The target is the DUF7716 domain-containing protein from Gottfriedia acidiceleris.

Target sequence: MKNLVELRDLLINTSDFQWNDSLFLPNGEKWDLNSSCYLFDIDELDDNEEIPNFAVENNYCYVLNVADIQDIVVNVKQQRAECSES

Starting nanobody, numbered sequentially along the chain: QVQLQESGGGLVQPGGSLRLSCAASGRISRFYSMGWFRQAPGKGREFVASIALGNGSIDYTDSVKGRFTISRDNAKNTMYLQMNNLKPEDTATYYCARGVSRFLRRDSSRYDHWGQGTQVTVSS

The two are predicted to dock like this:
């Protein structure tokens, strides 16, 4: 699948990913940095669909939008810089 | 592409009330948020209120808390802003917008679709 990446790659390289994509992860298991992330632009879905067919077929659930991930990563880096000043 | 259209603006006296509507051309995913912004002449666009479509969480700018209420009707693809106890300072063009974040954001850069605006004028 062209839209599958490891969670580690998404978190480390967040700026390389499309901010308007949504993040899906495998349902029913603990997630870690090796987890397979499915990224999909949900604006491409029909009005009667909530999640992409891949997520339905492979039991993936919605987690966050990529924009949210990018904001979290920036915020964490900011907090680290403030702590190191002391 | 989703299109947004505001309505319900008008001229009202101080202390009056208005209800703004934001109609969407199609269903907006529960993974997104929606918000209201306003812009007075000569000023930048200011955050007013937002609602997360997934869990219904709501945020208001301090100057409207207790006076404005944001809500939505999923069946009609419509968000509302009930504005009570209006003040001259509330005079502005009001815009609705769709946020790409599942969280509540005050930053307009996190909103990717905007309506055309509806004028609210509060004057004697």
């Amino acid at each position: 699948m062209k839209n599958l990446v490891e969670l580690r790659d998404l978190l480390i390289n967040t700026s390389d990913f499309q901010w308007n994509d949504s993040l899906f992860l495998p349902n029913g298991e603990k997630w870690d940095l090796n987890s397979s992330c499915y990224l999909f632009d949900i604006d491409e879905l029909d009005d009667n669909e909530e999640i992409p067919n891949f997520a339905v077929e492979n039991n993936y659930c919605y987690v966050l939008n990529v924009a949210d991930i990018q904001d979290i990563v920036v915020n964490v880096k900011q907090q680290r810089a403030e702590c190191s000043e002391s | 592409q989703v299109q947004l259209q505001e309505s319900g603006g008008g001229l009202v006296q101080p202390g009056g009330s208005l209800r703004l509507s934001c109609a969407a051309s199609g269903r907006i995913s529960r993974f997104y948020s929606m918000g209201w912004f306003r812009q007075a002449p000569g000023k930048g666009r200011e955050f007013v209120a937002s609602i997360a479509l997934g869990n219904g969480s709501i945020d208001y700018t301090d100057s409207v808390k207790g006076r404005f209420t944001i809500s939505r009707d999923n069946a009609k693809n419509t968000m509302y802003l009930q504005m009570n106890n209006l003040k001259p300072e509330d005079t502005a063009t009001y815009y609705c917008a769709r946020g790409v974040s599942r969280f509540l954001r005050r930053d307009s850069s996190r909103y990717d679709h905007w309506g055309q605006g509806t004028q609210v004028t509060v004057s004697s």

All structures and effects described here come from computational prediction rather than measurement, and may not reflect real binding.

The first step changes the binder from R to Y at position 105, where the CDR3 arginine forms salt bridges with target D68 and D71. The predicted outcome for binding is a decline. The model cannot place the variant reliably, perhaps because a bulky ring suits this acidic spot poorly. The starting design remains the template, the best design so far and the basis for the next step.

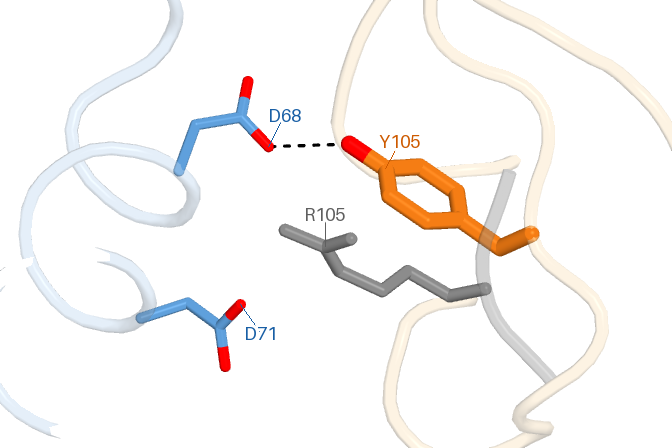
R to Y at position 105 near target D68 and D71, with the old side chain in gray, the new one in orange and target residues in blue. These views use one predicted model apiece and draw its polar contacts as dashes; only those that persist from model to model count as bonds in the text.

The second step evaluates R to F at position 27, R to H at 98, V to T at 100 and D to E at 112. In CDR1, R27 hydrogen-bonds to the backbone of target D47. In CDR3, R98 pairs with target D43, V100 rests on target W19 and bonds through its backbone to N65, and D112 lies near the like-charged D43. This binder is predicted to bind far more weakly than the template. Its placement is uncertain, and although removing arginines from an acidic interface may contribute, no single mutation can be blamed.

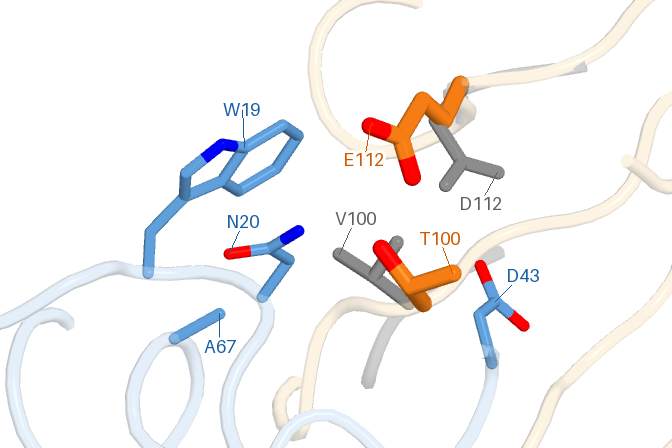
V to T at position 100 and D to E at 112, overlaid on the template's pose, with target W19, N20, D43 and A67.

Next comes R to N at position 105, again replacing the partner of target D68 and D71. Predicted binding moves in neither direction, and the template is kept. N105 only grazes D71, which suggests that these salt bridges are dispensable and that tyrosine's difficulty lies in its bulk or shape.

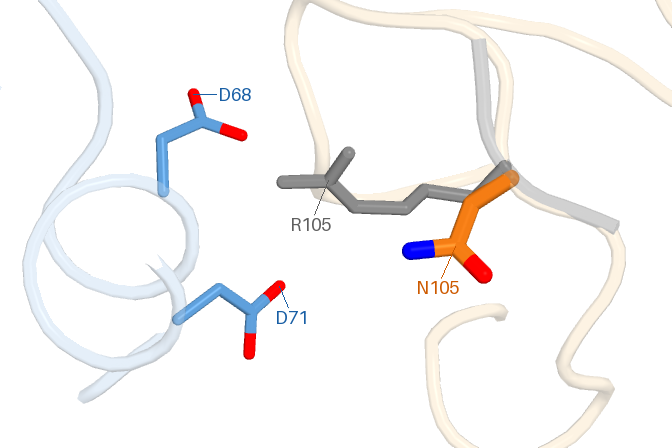
R to N at position 105, with target D68 and D71.

The binder is then changed from S to D at position 101, a CDR3 serine that hydrogen-bonds to target D68. The outcome is a large decline in predicted binding, and no dependable pose emerges. Aspartate is larger than serine and lacks its hydroxyl donor, so it probably cannot reproduce the bond, and it may also repel D68.

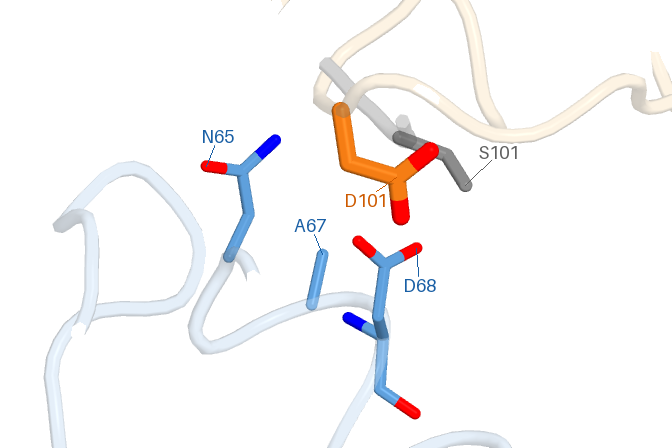
S to D at position 101, overlaid on the template's pose, with target N65, A67 and D68.

The next step evaluates F to L at position 31. This CDR1 ring packs against target F24, I42, I51 and Y62, while its backbone bonds to N65. The variant is expected to bind more weakly than the template, and its contacts are unresolved. Leucine is hydrophobic too, but may lack the broad, flat face needed to cover this patch.

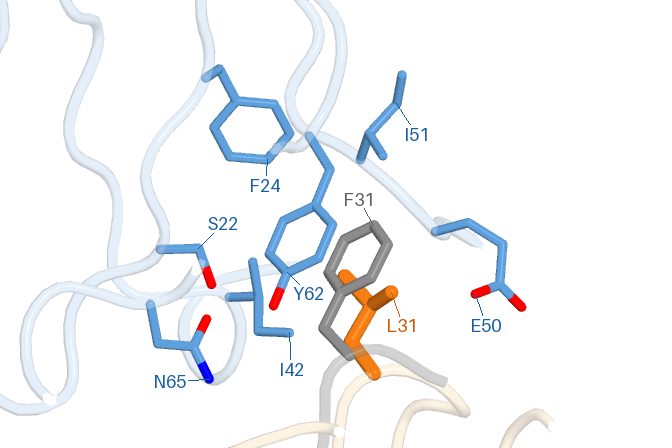
F to L at position 31, with target F24, I42, I51, Y62 and N65.

With S to K at position 101, the hydroxyl that bonds to target D68 gives way to a positive charge. Predicted binding turns sharply downward, with no trustworthy model of the complex. Since both charges fare badly here, the position probably depends on serine's small size and hydrogen-bond geometry.

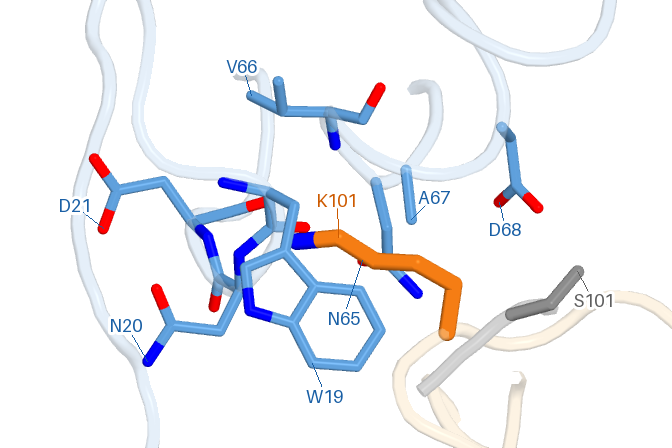
S to K at position 101, overlaid on the template's pose, with target residues including N65, A67 and D68.

Another step makes V to A at position 100, where valine touches target W19 and forms a backbone bond to N65. The predicted outcome is essentially no change, so the template stays. A100 preserves both interactions, suggesting that a methyl group suffices. Elsewhere, binder R27 gains a bond to the backbone of target E49, and binder D112 trades its proximity to target D43 for contact with W19.

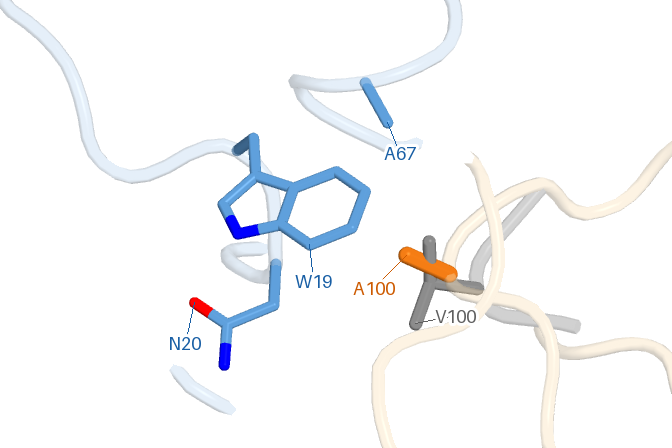
V to A at position 100, with target W19, N20 and A67.

R to I at position 102 is evaluated next. The CDR3 arginine lies against target Y62 and L64, bonds to the V63 backbone and uses its own backbone to bond to D68. This binder is predicted to bind about as strongly as the template, which is retained. I102 keeps only the contact with Y62, so nonpolar packing there may matter more than charge.

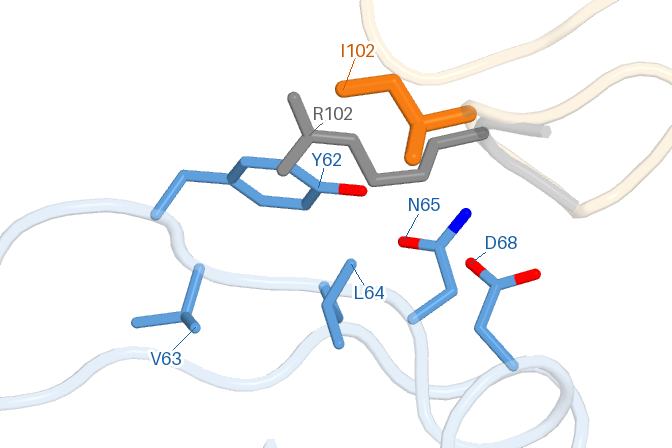
R to I at position 102, with target Y62, V63, L64, N65 and D68.

The following step combines G to N at position 26, F to S at 31, F to Y at 103 and R to K at 110. G26 in CDR1 has no stable contact, and F31 covers the hydrophobic patch around target I42. In CDR3, F103 packs against target L64 and D68, while R110 lies on target W19 and A67 and pairs with D71. The direction of predicted binding is steeply downward, and the pose is uncertain. Losing the F31 ring is a plausible cause given the leucine result, but the effects cannot be separated.

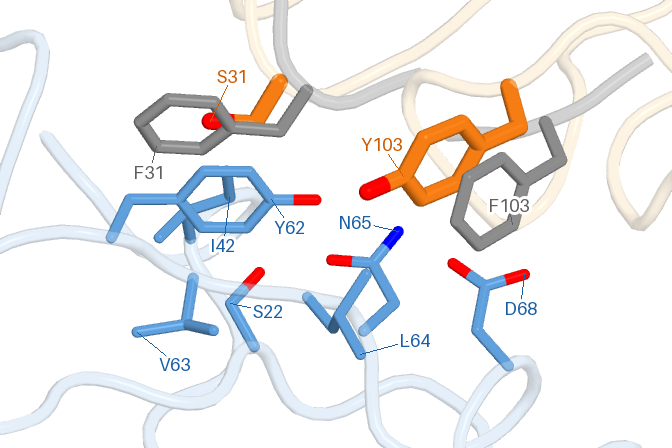
F to S at position 31 and F to Y at 103, with target residues including I42, Y62, L64 and D68.

The binder is next changed from D to N at position 112, where the carboxylate sits near that of target D43. The predicted outcome for binding is an improvement. N112 rests against target W19, and binder V100 gains contact with target A67. The neutral amide probably relieves repulsion while keeping nearly the same shape. This variant becomes the template.

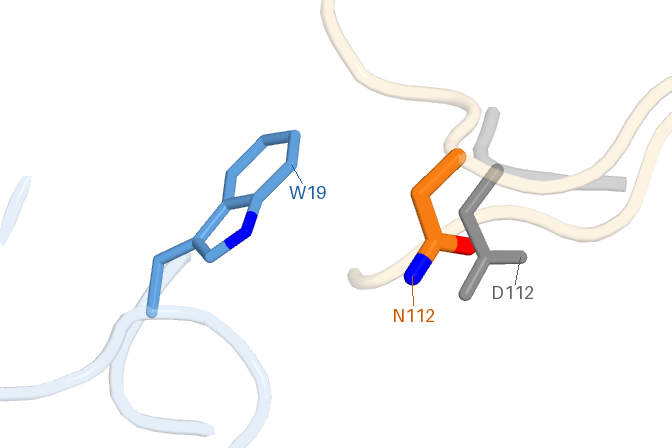
D to N at position 112, with target W19.

On that template, R to E at position 110 replaces a side chain that lies against target D71 and forms a salt bridge with it. This binder is expected to bind far more weakly, and cannot be positioned with confidence. Charge reversal likely turns attraction into repulsion, which this particular template seems unable to offset.

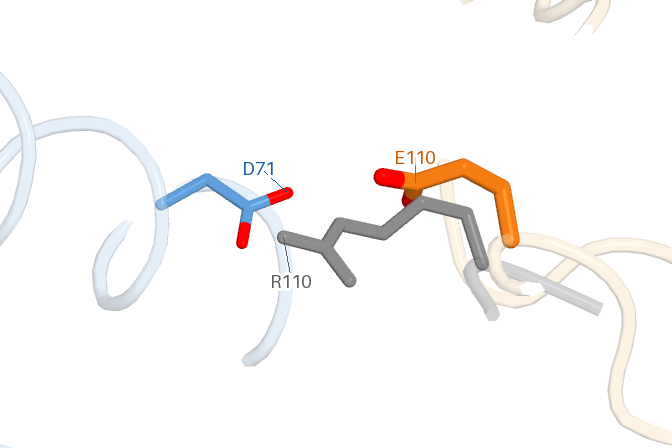
R to E at position 110, with target D71.

Another combination brings R to N at position 27, R to Y at 98, S to N at 101 and S to V at 109. R27 now only brushes target D47 and E49, R98 pairs with target D43, S101 bonds to target D68, and S109 in CDR3 grazes target W19. Predicted binding drops steeply, leaving no reliable contacts to examine. The result fits the sensitivity of position 101, though losing the R98 salt bridge could also contribute.

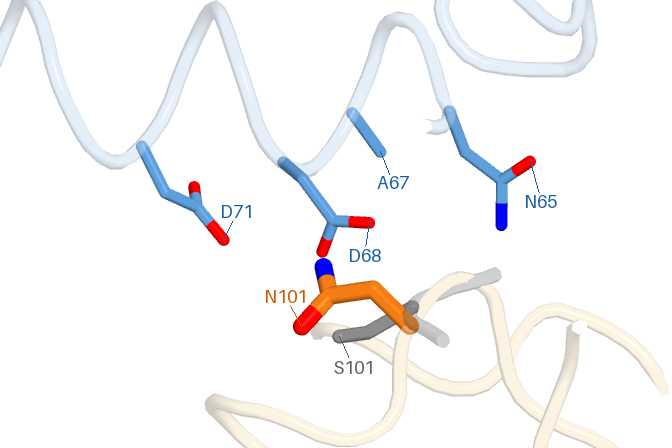
S to N at position 101, overlaid on the template's pose, with target N65, A67, D68 and D71.

The binder then receives G to D at position 26, R to K at 27, R to V at 30 and R to G at 105. G26 lightly touches target D47, as R27 does D47 and E49. R30 in CDR1 forms a salt bridge with target E50, and R105 with target D68. The predicted outcome is a large decline, with the pose unresolved. Adding an acid and removing R30 beside an acidic target loop may be costly, although neither mutation is tested alone.

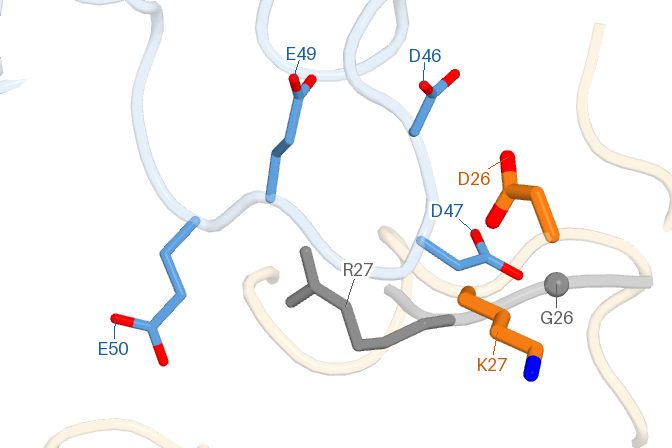
R to K at position 27 and G to D at 26, overlaid on the template's pose, with target D46, D47, E49 and E50.

R to K at position 27 is then evaluated by itself, at the same light contact with target D47 and E49. The variant is predicted to bind about as strongly as the template and is not carried forward. K27 packs against D47 and preserves the charge, so the preceding decline probably involves the other mutations.

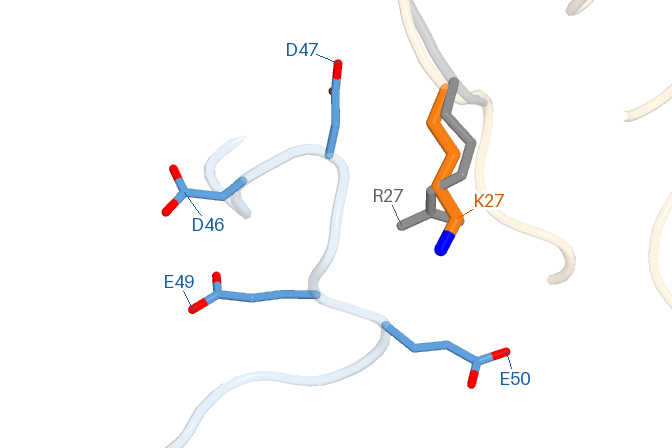
R to K at position 27, with target D46, D47, E49 and E50.

Next is F to R at position 103, whose ring lies on target L64 and D68. Predicted binding heads strongly downward, and the model finds no convincing placement. Despite the nearby acids, this position appears to need nonpolar packing against L64 more than a positive charge.

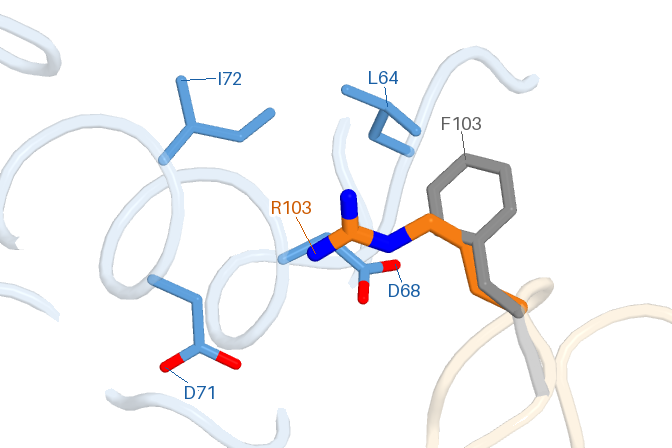
F to R at position 103, overlaid on the template's pose, with target L64, D68, D71 and I72.

The binder is changed from R to W at position 102, where arginine contacts target Y62 and L64 and has hydrogen bonds with V63 and D68. The outcome is an improvement in predicted binding, making this the template. W102 keeps the packing and the backbone bond to D68 but loses the bond to V63, and its broad ring may cover the target's strand better. Nearby, binder F103 gains a backbone bond to D68 and binder R110 meets target W19. Binder S101 loses its bond to D68, while V100 leaves target A67 and trades its bond to N65 for packing.

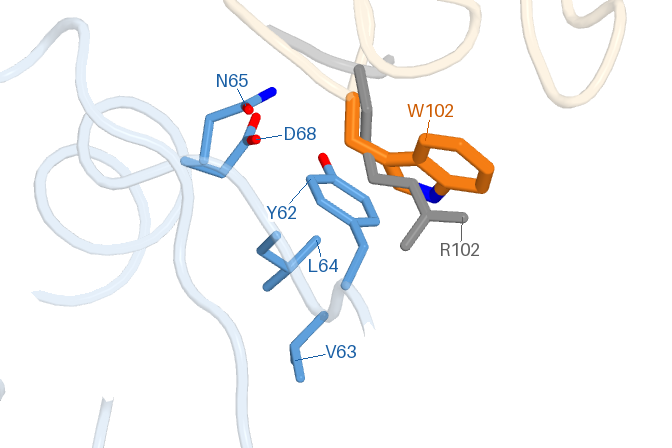
R to W at position 102, with target Y62, V63, L64, N65 and D68.

The next step evaluates Y to R at position 32, N to D at 55, W to I at 102 and R to E at 110. Y32 in CDR1 rests on target I42 and N65, and N55 in CDR2 has no persistent contact. W102 covers target Y62 and L64, while R110 touches target W19 and A67, bonds to Q70 and pairs with D71. This binder is predicted to bind more strongly than the template, and replaces it.

R32 keeps the I42 contact, forms salt bridges with target D41 and D43, and bonds to the backbone of target N20. I102 retains Y62 and the backbone bond to D68, D55 stays unengaged, and E110 sits near the like-charged D71. Binder S29 now meets I42, R98 bonds to N20, and V100 recovers its bond to N65, while F103 loses its backbone bond. The R32 network may outweigh the reversal at 110 that is so costly alone, but no variant isolates it.

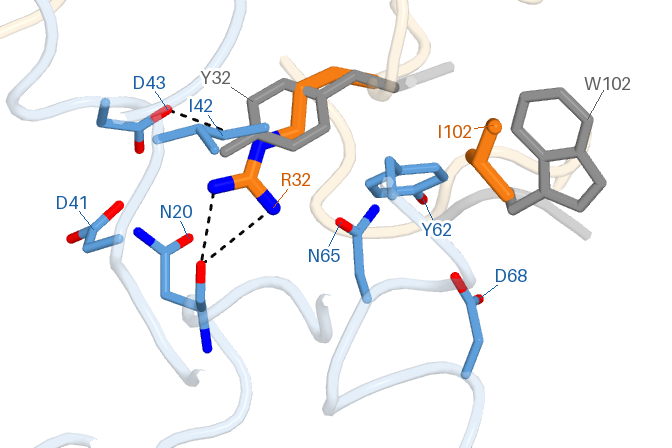
Y to R at position 32 and W to I at 102, with target N20, D41, I42, D43, Y62, N65 and D68.

This design, carrying R32, D55, I102, E110 and N112, is the best overall. Its interface is modelled with confidence, and it is predicted to bind far better than the starting nanobody.

Final sequence: QVQLQESGGGLVQPGGSLRLSCAASGRISRFRSMGWFRQAPGKGREFVASIALGDGSIDYTDSVKGRFTISRDNAKNTMYLQMNNLKPEDTATYYCARGVSIFLRRDSSEYNHWGQGTQVTVSS

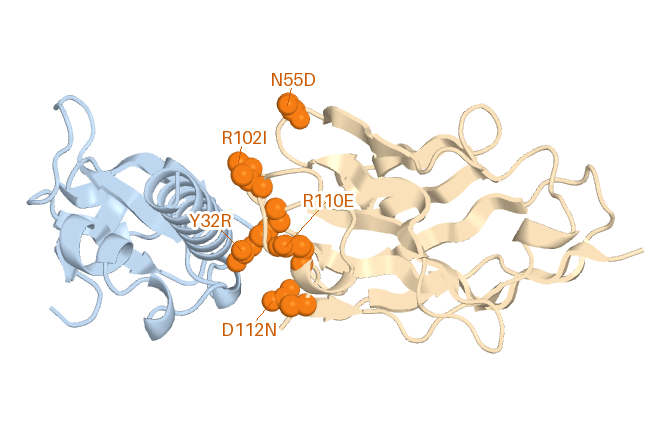
The final complex, with the target in pale blue, the binder in pale orange and side chains that differ from the start as orange spheres.

For this target, the predictions favor hydrophobic anchors surrounded by groups that complement its acids. The binder's anchors are the aromatic F31 against target I42 and Y62, and F103 against target L64. Position 102 accepts arginine, isoleucine or tryptophan on target Y62, with tryptophan the best single mutation there. Position 100 needs only a small nonpolar group on target W19, and position 101 favors serine beside target D68. Around this core, the best design sets R32 and R98 against the target's D41 and D43 patch and R30 against E50, although their individual contributions are untested. Neutral asparagine is preferred to aspartate at 112, while 27 tolerates lysine and 105 tolerates asparagine.

The predictions argue against replacing the ring at 31, putting a charge at 101, or placing arginine at 103 or tyrosine at 105. Acids facing the target's acids are generally best avoided, and glutamate at 110 is tolerated only alongside other mutations.